Exploring nanobody substitutions against an octanoyltransferase

The target is octanoyltransferase from Paramagnetospirillum magneticum.

Target sequence: MNYPVEWRISDSPVDYPQAIAAMEERVAAIRAGTAPELVWLLEHPPLYSAGTSADPRDLVDPGRFPVYETGRGGQYTYHGPGQRVAYVLLDLKRRGADVRVYVCNLEEWLIRTLARFVVKGERRTGRVGIWVDRGGGREDKIAAIGVRVRHWVTFHGIALNVDPDLSHFEGIVPCGIREHGVTSLWDLGLTPTMDDVDCALMATFPEVFGAD

Starting nanobody: DVQLVESGGGLVQPGGSLRLSCAASGFTFSTYIMGWFRQAPGKEREFIGAILGSRGFTYYAISERGRFTISRDNSKNTLYLQMNSLRPEDTAVYYCAALKIRERTYINFLDADYWGQGTLVTVSS

Predicted complex (target, then binder):
């Protein structure tokens, strides 16, 4: 079986409100059967976004970057140059209609993508996202996952740290627990370009989402 | 001028192997997805797999348990398809194709920008 998924790549940063509007338009078109499923690869200018579970105490530096409240699941996250965002708009009715399986598949997609760069990404019970063991008991988050579903069509998706300014994450704190840091492919000593990362994401996507 | 020229097809017995080549010119590999497709008589064109990017990441649409391997030689601008353990069902015209990844709103692996003329593979005793 073959799902005709459209891929879109934006080479210039996309304003967050513009991206949200574009996703909502595509979700409606997918529901109506007038547009294909979409994976949209982009970067944002620096911003913080608040998901439905966000605690205001976790916004440590509210004046640093624009802050957007969103309908996606999760808490605060950062987006900015050097972070590859993939917005994933799939019709789950055709794919088994199970949001938990979908989130697991997003995790698997990130794990396989990281493996193409010889990086072992791992899931952690109770902690959303993909983590890397730094040794000595330290674990750092390399990718974030946040999803929203409307009438079984997904949107939002993943954010993978390629070479962002990691100090920008200091303006937010997850759930009052500061035991874990963030990392990136470049922080791990690798130097893939954004194009290398896009190619890895495209190559691994069918391995996870293209099977019947 | 983009040109894609397949070669290496022919008659082979079941269980045999063939290596197909696709000589490419007129573009930079790193800006295109390079793919292999086949079309059996009376059937629609079927996607086999692709290789993309300067790092040569591969992926396969068919679940043939490693019978087919895609590779390339960048010094020769040549794409390869190694086919092992061939079966009569693999009889088809095999095409290479190129799809530009950049400057597109839509990327659809089945709607490639350039196609070769094809090379016939016949698997028969």
């Amino acid at each position: 079986m073959n799902y005709p998924v459209e891929w879109r790549i934006s080479d210039s940063p996309v304003d967050y409100p513009q991206a949200i509007a574009a996703m909502e338009e595509r979700v409606a078109a997918i529901r109506a059967g007038t547009a294909p499923e979409l994976v949209w690869l982009l970067e944002h200018p620096p911003l913080y976004s608040a998901g439905t579970s966000a605690d205001p105490r976790d916004l440590v530096d509210p004046g640093r970057f624009p802050v957007y409240e969103t309908g996606r699941g999760g808490q605060y996250t950062y987006h900015g140059p050097g972070q590859r965002v993939a917005y994933v708009l799939l019709d789950l009715k055709r794919r088994g209609a199970d949001v938990r399986v979908y989130v697991c598949n997003l995790e698997e997609w990130l794990i396989r993508t990281l493996a193409r760069f010889v990086v072992k990404g791992e899931r952690r019970t109770g902690r959303v996202g993909i983590w890397v063991d730094r040794g000595g008991g330290r674990e750092d988050k390399i990718a974030a996952i946040g999803v929203r579903v409307r009438h079984w069509v997904t949107f939002h998706g993943i954010a993978l740290n390629v070479d962002p300014d990691l100090s920008h994450f200091e303006g937010i704190v997850p759930c009052g627990i500061r035991e874990h840091g963030v990392t990136s492919l470049w922080d791990l000593g690798l130097t893939p370009t954004m194009d290398d990362v896009d190619c890895a994401l495209m190559a691994t996507f069918p391995e996870v989402f293209g099977a019947d | 001028d983009v040109q894609l020229v397949e070669s290496g097809g022919g008659l082979v017995q079941p269980g045999g192997s063939l290596r197909l080549s696709c000589a490419a010119s007129g573009f930079t590999f790193s800006t295109y997805i390079m793919g292999w497709f086949r079309q059996a008589p009376g059937k629609e064109r079927e996607f086999i797999g692709a290789i993309l990017g300067s790092r040569g990441f591969t992926y396969y649409a068919i679940s043939e348990r490693g019978r087919f391997t895609i590779s390339r030689d960048n010094s020769k601008n040549t794409l390869y398809l190694q086919m092992n353990s061939l079966r009569p069902e693999d009889t088809a015209v095999y095409y290479c194709a190129a799809l530009k990844i950049r400057e597109r709103t839509y990327i659809n692996f089945l709607d490639a920008d350039y196609w070769g003329q094809g090379t016939l593979v016949t698997v028969s005793s």

The target site combines a strand (Glu6 to Ser10), acidic residues including Asp11, Asp195, Asp196 and Asp198, and a helical surface bearing Arg116, Phe117, Cys199 and Met202. Numbering is sequential along each chain, with no antibody scheme. Nothing here was measured in a lab: every structure and every effect is a computed prediction. Each design is made from the best one so far, called the parent, and compared with it.

1. R55G and Y106F change both contacting loops. In the binder's CDR2, Arg55 forms a salt bridge with target Asp196 and lies against Phe117 and Pro192; in CDR3, Tyr106 rests on target Glu6. The design is a far poorer predicted binder, with no reliable placement on the target. Glycine removes both charge and packing, a plausible cause, though this pair alone cannot separate the substitutions.

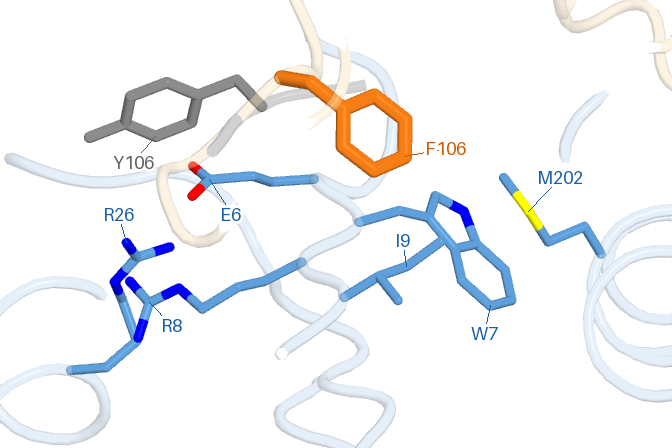
Y106F near target Glu6, Trp7 and Met202, with the old side chain gray, the new one orange and target residues blue. These views use one predicted model apiece and draw its polar contacts as dashes; the text follows the consensus of the predictions, so the two can differ.

2. I33L alters a CDR1 residue that grazes target Met202, while F57Y adds a hydroxyl to a CDR2 ring seated among target Arg116, Phe117, Cys199 and Ala200. Together they are expected to hurt greatly. No dependable pose emerges; burying a hydroxyl or changing the branching at position 33 could be responsible.

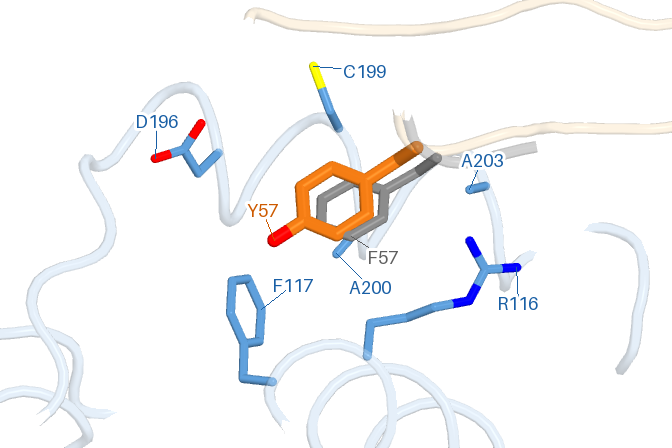
F57Y among target Arg116, Phe117, Cys199 and Ala200.

3. R55H replaces the arginine paired with target Asp196. I107L reshapes a CDR3 residue that contacts target Trp7, Ile9 and Met202 and shares a backbone hydrogen bond with Trp7. Predicted binding diminishes sharply, leaving the pose uncertain. Histidine, shorter and mostly neutral, probably cannot replace the salt bridge, although leucine may also fit poorly.

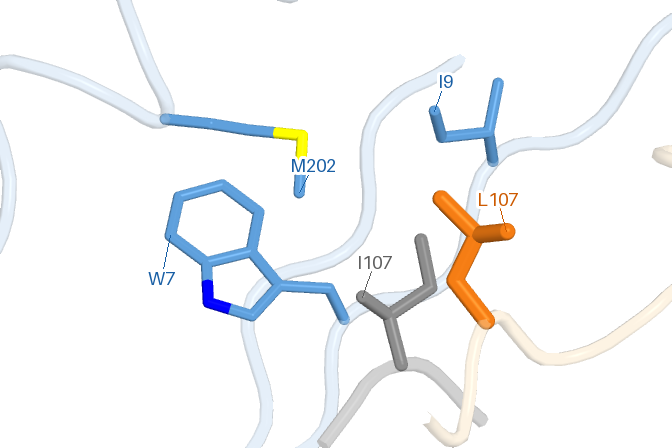
I107L beside target Trp7, Ile9 and Met202.

4. S30K puts lysine at a CDR1 position with no lasting target contact. The result is a poorer predicted binder that cannot be placed reliably. The contacts do not explain why.

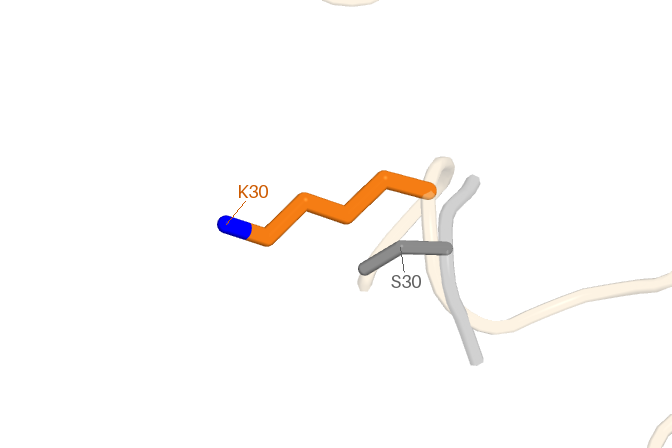
S30K, with no target residue close enough to draw.

5. R55G, T105S and Y106H replace the partner of target Asp196, a CDR3 threonine that brushes target Glu6 and Trp7, and the ring resting on Glu6. This combination is expected to hurt badly. The pose is unresolved, and the missing arginine is again a suspect.

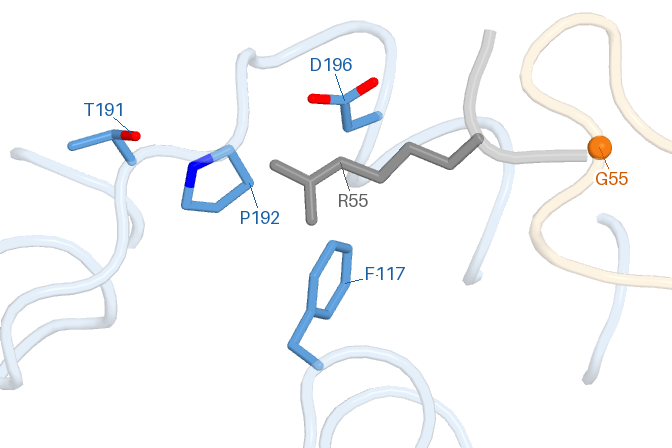
R55G overlaid on the parent's pose, near target Phe117, Pro192 and Asp196.

6. F57E exchanges the ring lying against target Phe117 and Cys199 for a carboxylate. Alone, it is predicted to diminish binding severely, and no clear pose remains. Glutamate likely sacrifices nonpolar packing while bringing negative charge near target Asp196.

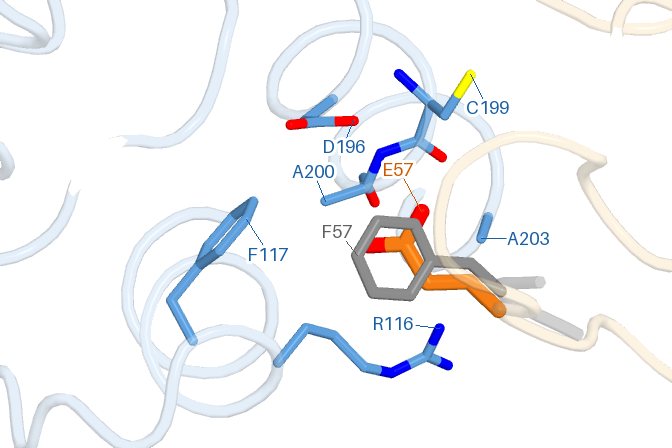
F57E overlaid on the parent's pose, near target Arg116, Phe117 and Asp196.

7. I101M and L110T both lie in CDR3, where Ile101 lightly touches target Ile9, Cys199 and Met202, and Leu110 has no consistent contact. The design is a much poorer predicted binder, without a settled pose. Such sparse contacts explain little; perhaps these residues support the loop's shape.

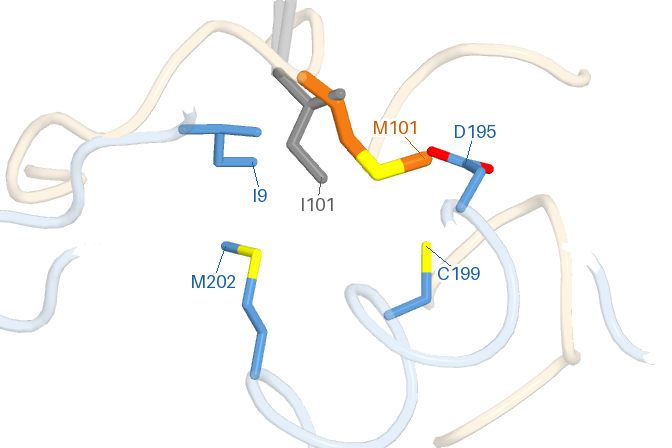
I101M overlaid on the parent's pose, near target Ile9, Cys199 and Met202.

8. L52F, R102Y and Y106K come together. Binder Leu52 in CDR2 contacts target Cys199, Arg102 in CDR3 forms salt bridges with target Asp11, Asp195 and Asp198, and Tyr106 meets target Glu6. The trio is expected to hurt heavily and yields no trustworthy pose. Taking a positive charge away from the acidic cluster is one likely cost, though not an isolated one.

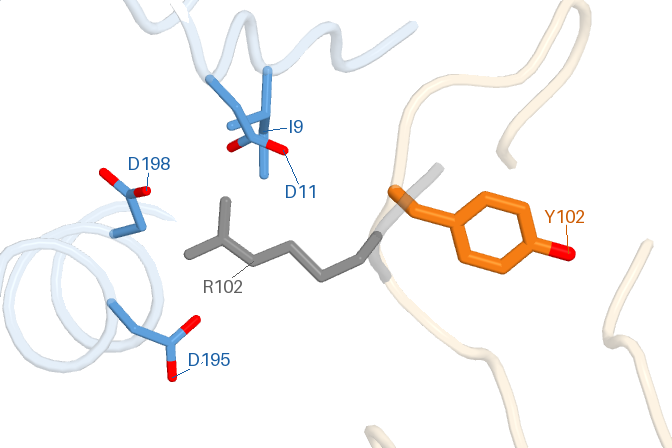
R102Y overlaid on the parent's pose, near target Asp11, Asp195 and Asp198.

9. Y106F alone removes the hydroxyl from the ring on target Glu6. This is a better predicted binder and becomes the parent. Phe106 lies against target Trp7 and forms a backbone hydrogen bond with it. Binder Ile107 shifts its packing from target Trp7 to Pro4, while binder Thr105 and Leu52 gain contact with target Glu6 and Met202, respectively. The less polar ring may let CDR3 settle differently along the strand. It also implicates R55G in design 1.

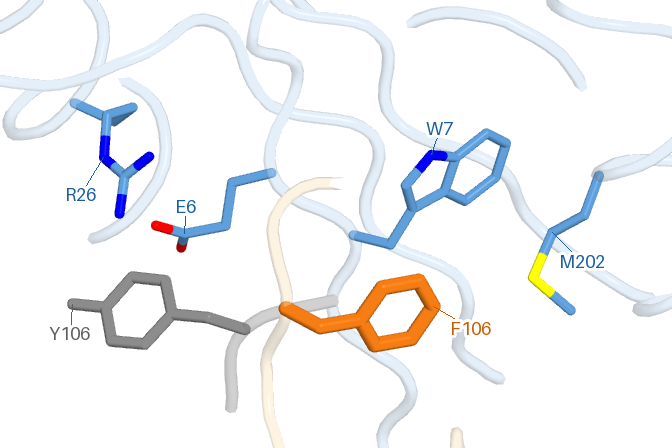
Y106F beside target Glu6, Trp7 and Met202.

10. F29I, T58Y and E103N span all three CDRs. Binder Phe29 and Glu103 lack stable contacts, while Thr58 hydrogen-bonds through its backbone to target Arg116. The set is predicted to boost binding, and all three carry forward. Asn103 pairs its backbone with that of target Ile9 and hydrogen-bonds to Asp11; Tyr58 only skims target Arg116 and Ala203, and Ile29 remains unengaged. A neutral amide beside Asp11 plausibly helps, but its share is not isolated.

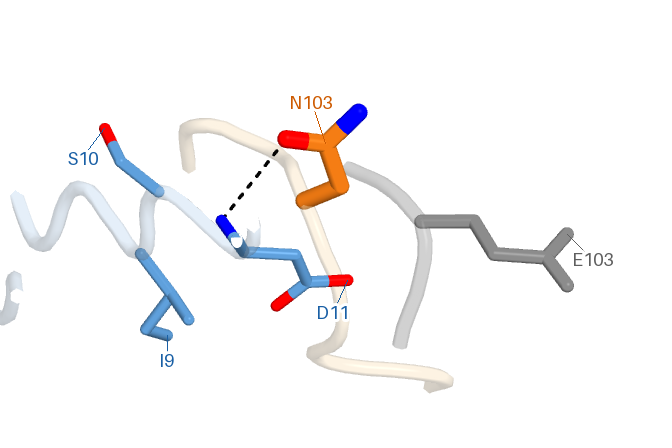
E103N near target Ile9, Ser10 and Asp11, with the old binder overlaid on the new pose.

11. I33V shortens a side chain now resting on target Met202, and R104Y replaces a CDR3 residue whose backbone pairs with target Ile9. Predicted binding falls steeply, with no reliable pose. Tyrosine might disturb the strand pairing, though lost packing at position 33 could contribute.

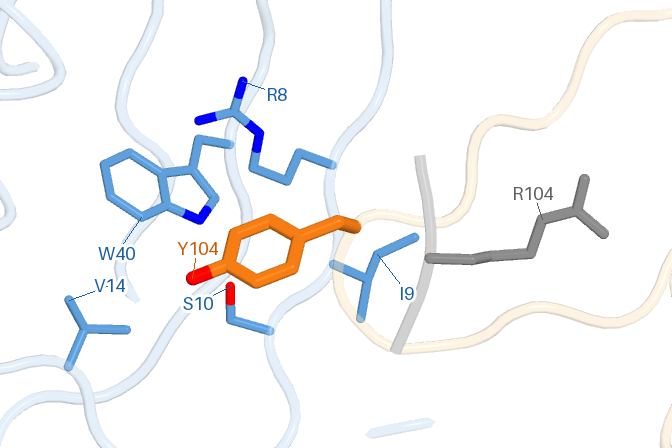
R104Y overlaid on the parent's pose, near target Arg8, Ile9 and Trp40.

12. N103Y replaces the amide at target Asp11, while F106Y restores the hydroxyl to the ring on target Trp7. The design is a far poorer predicted binder, and its placement is uncertain. It reverses the favorable substitution of design 9, and a bulky ring at 103 may further disrupt hydrogen bonding.

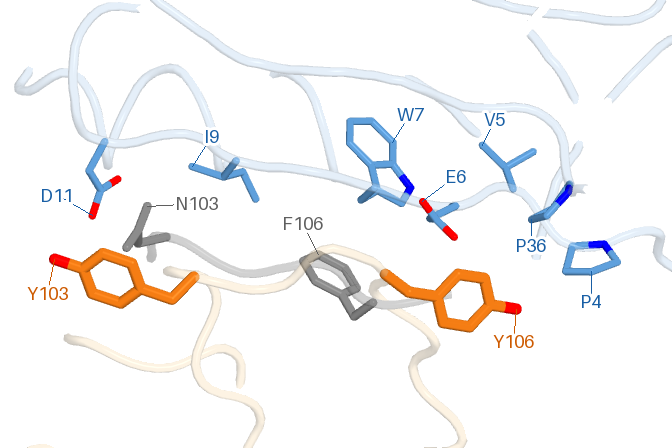
F106Y and N103Y overlaid on the parent's pose, near target Trp7, Ile9 and Asp11.

13. N103E returns glutamate to the position contacting target Asp11, and T105S trims the residue on target Glu6. The pair is expected to hurt. Ser105 hydrogen-bonds to Glu6 and touches target Arg8. Glu103 hydrogen-bonds to the target backbone at Asp11 and Ser12 but loses the pairing with Ile9. Its charge sits close to Asp11, so repulsion may outweigh the added bonds.

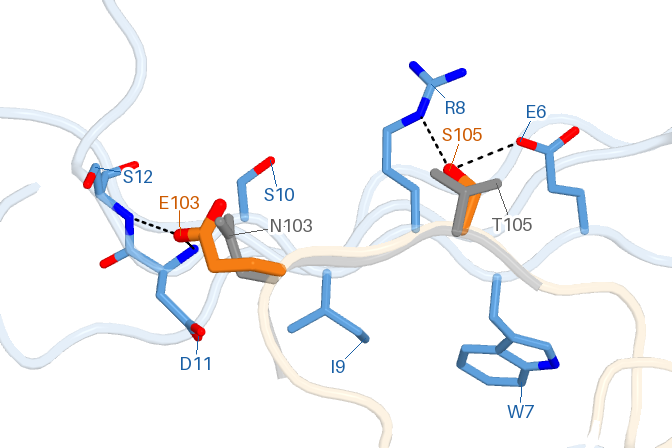
N103E and T105S along target Glu6 to Ser12.

14. L52R introduces charge where leucine contacts target Cys199, Met202 and Ala203; F106M replaces the ring against target Trp7 and Met202. They are predicted to diminish binding greatly, and no convincing pose results. Arginine probably suits this nonpolar patch poorly, and flexible methionine may not reproduce the ring's packing.

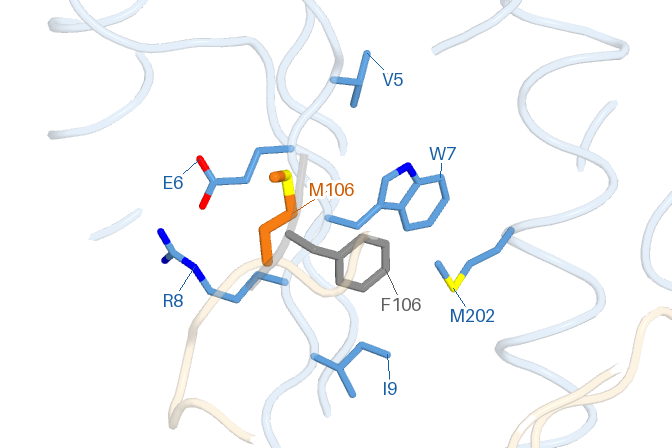
F106M near target Trp7, Ile9 and Met202.

15. Y58T restores threonine where tyrosine skims target Arg116 and Ala203, and K100H changes a CDR3 residue without persistent contacts. The pair is expected to help, giving a new parent. Thr58 regains its backbone hydrogen bond to Arg116, while His100 finds no steady partner. The recovered bond is a plausible reason, but an indirect effect of histidine remains possible.

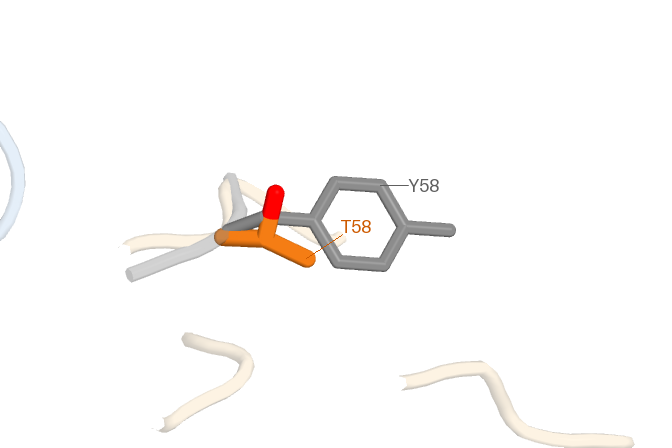
Y58T, with no target residue close enough to draw.

16. R55F and F57Y change the two CDR2 residues on target Phe117, the first also paired with Asp196. This is a much poorer predicted binder. Phe55 still touches Phe117 and Asp196 but loses the salt bridge and target Pro192, and Tyr57 loses Phe117. Binder Thr58 gives up its bond to target Arg116 and binder Phe106 its contact with Ile9, although Arg102 gains packing on target Asp11. Aromatic contact seems insufficient to replace the charge pair, and the hydroxyl may add to the cost.

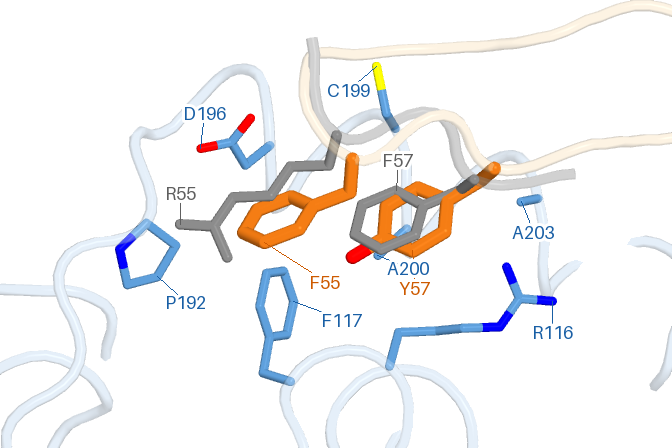
F57Y and R55F near target Arg116, Phe117, Pro192 and Asp196.

17. I33V shortens the side chain on target Met202, and N108W enlarges a CDR3 residue with no regular contact. The combination is predicted to boost binding and is kept. Val33 now only grazes Met202, whereas Trp108 lies against target Trp7 and Met202 and hydrogen-bonds to the latter's backbone. Binder Tyr59 gains contact with target Glu207, and binder Phe109 with target Pro206. The indole, offering both a broad surface and a hydrogen-bond donor, is the likelier contributor, though untested alone. Valine's tolerance here suggests R104Y was the larger problem in design 11.

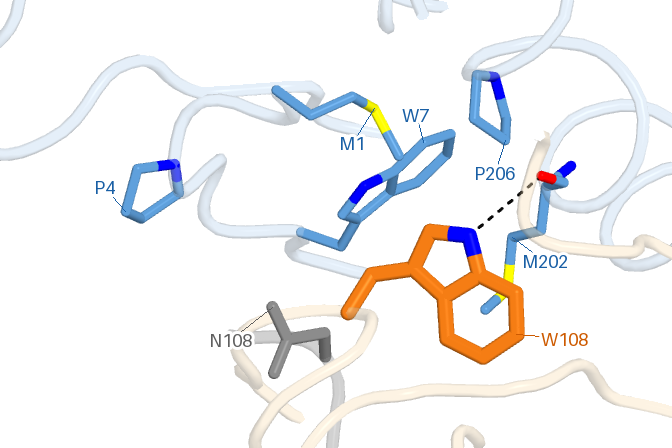
N108W near target Trp7, Met202 and Pro206.

Design 17 is the best overall, a far better predicted binder than the start, with a confidently modelled interface. It carries F29I, I33V, K100H, E103N, Y106F and N108W.

Final nanobody: DVQLVESGGGLVQPGGSLRLSCAASGFTISTYVMGWFRQAPGKEREFIGAILGSRGFTYYAISERGRFTISRDNSKNTLYLQMNSLRPEDTAVYYCAALHIRNRTFIWFLDADYWGQGTLVTVSS

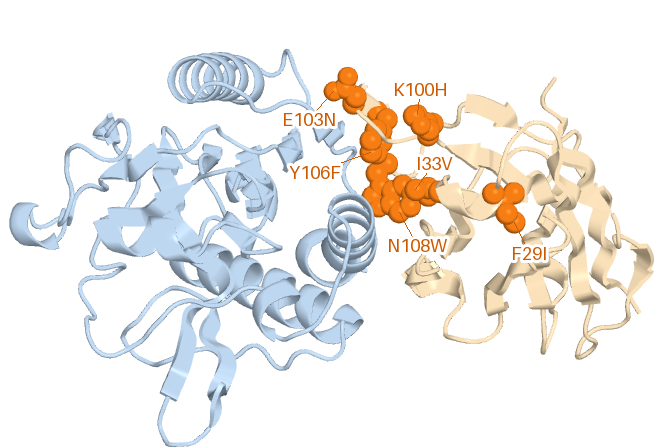
The final complex, with the target pale blue, the binder pale orange and side chains that differ from the start as orange spheres.

The predictions favor a binder whose CDR3 backbone pairs with target Trp7 and Ile9 through positions 103, 104 and 106, with a neutral amide at 103 and phenylalanine at 106. They favor arginines at binder positions 55 and 102, facing the target's aspartates, and hydrophobic cover of the helical surface by Leu52, Phe57 and Trp108, with Thr58 bonding to target Arg116. Single substitutions argue against glutamate at 57, lysine at 30 and tyrosine at 106. Combined substitutions, less decisively, argue against removing either arginine, placing charge at 52 or an acid at 103, and introducing tyrosine at 57, 103 or 104.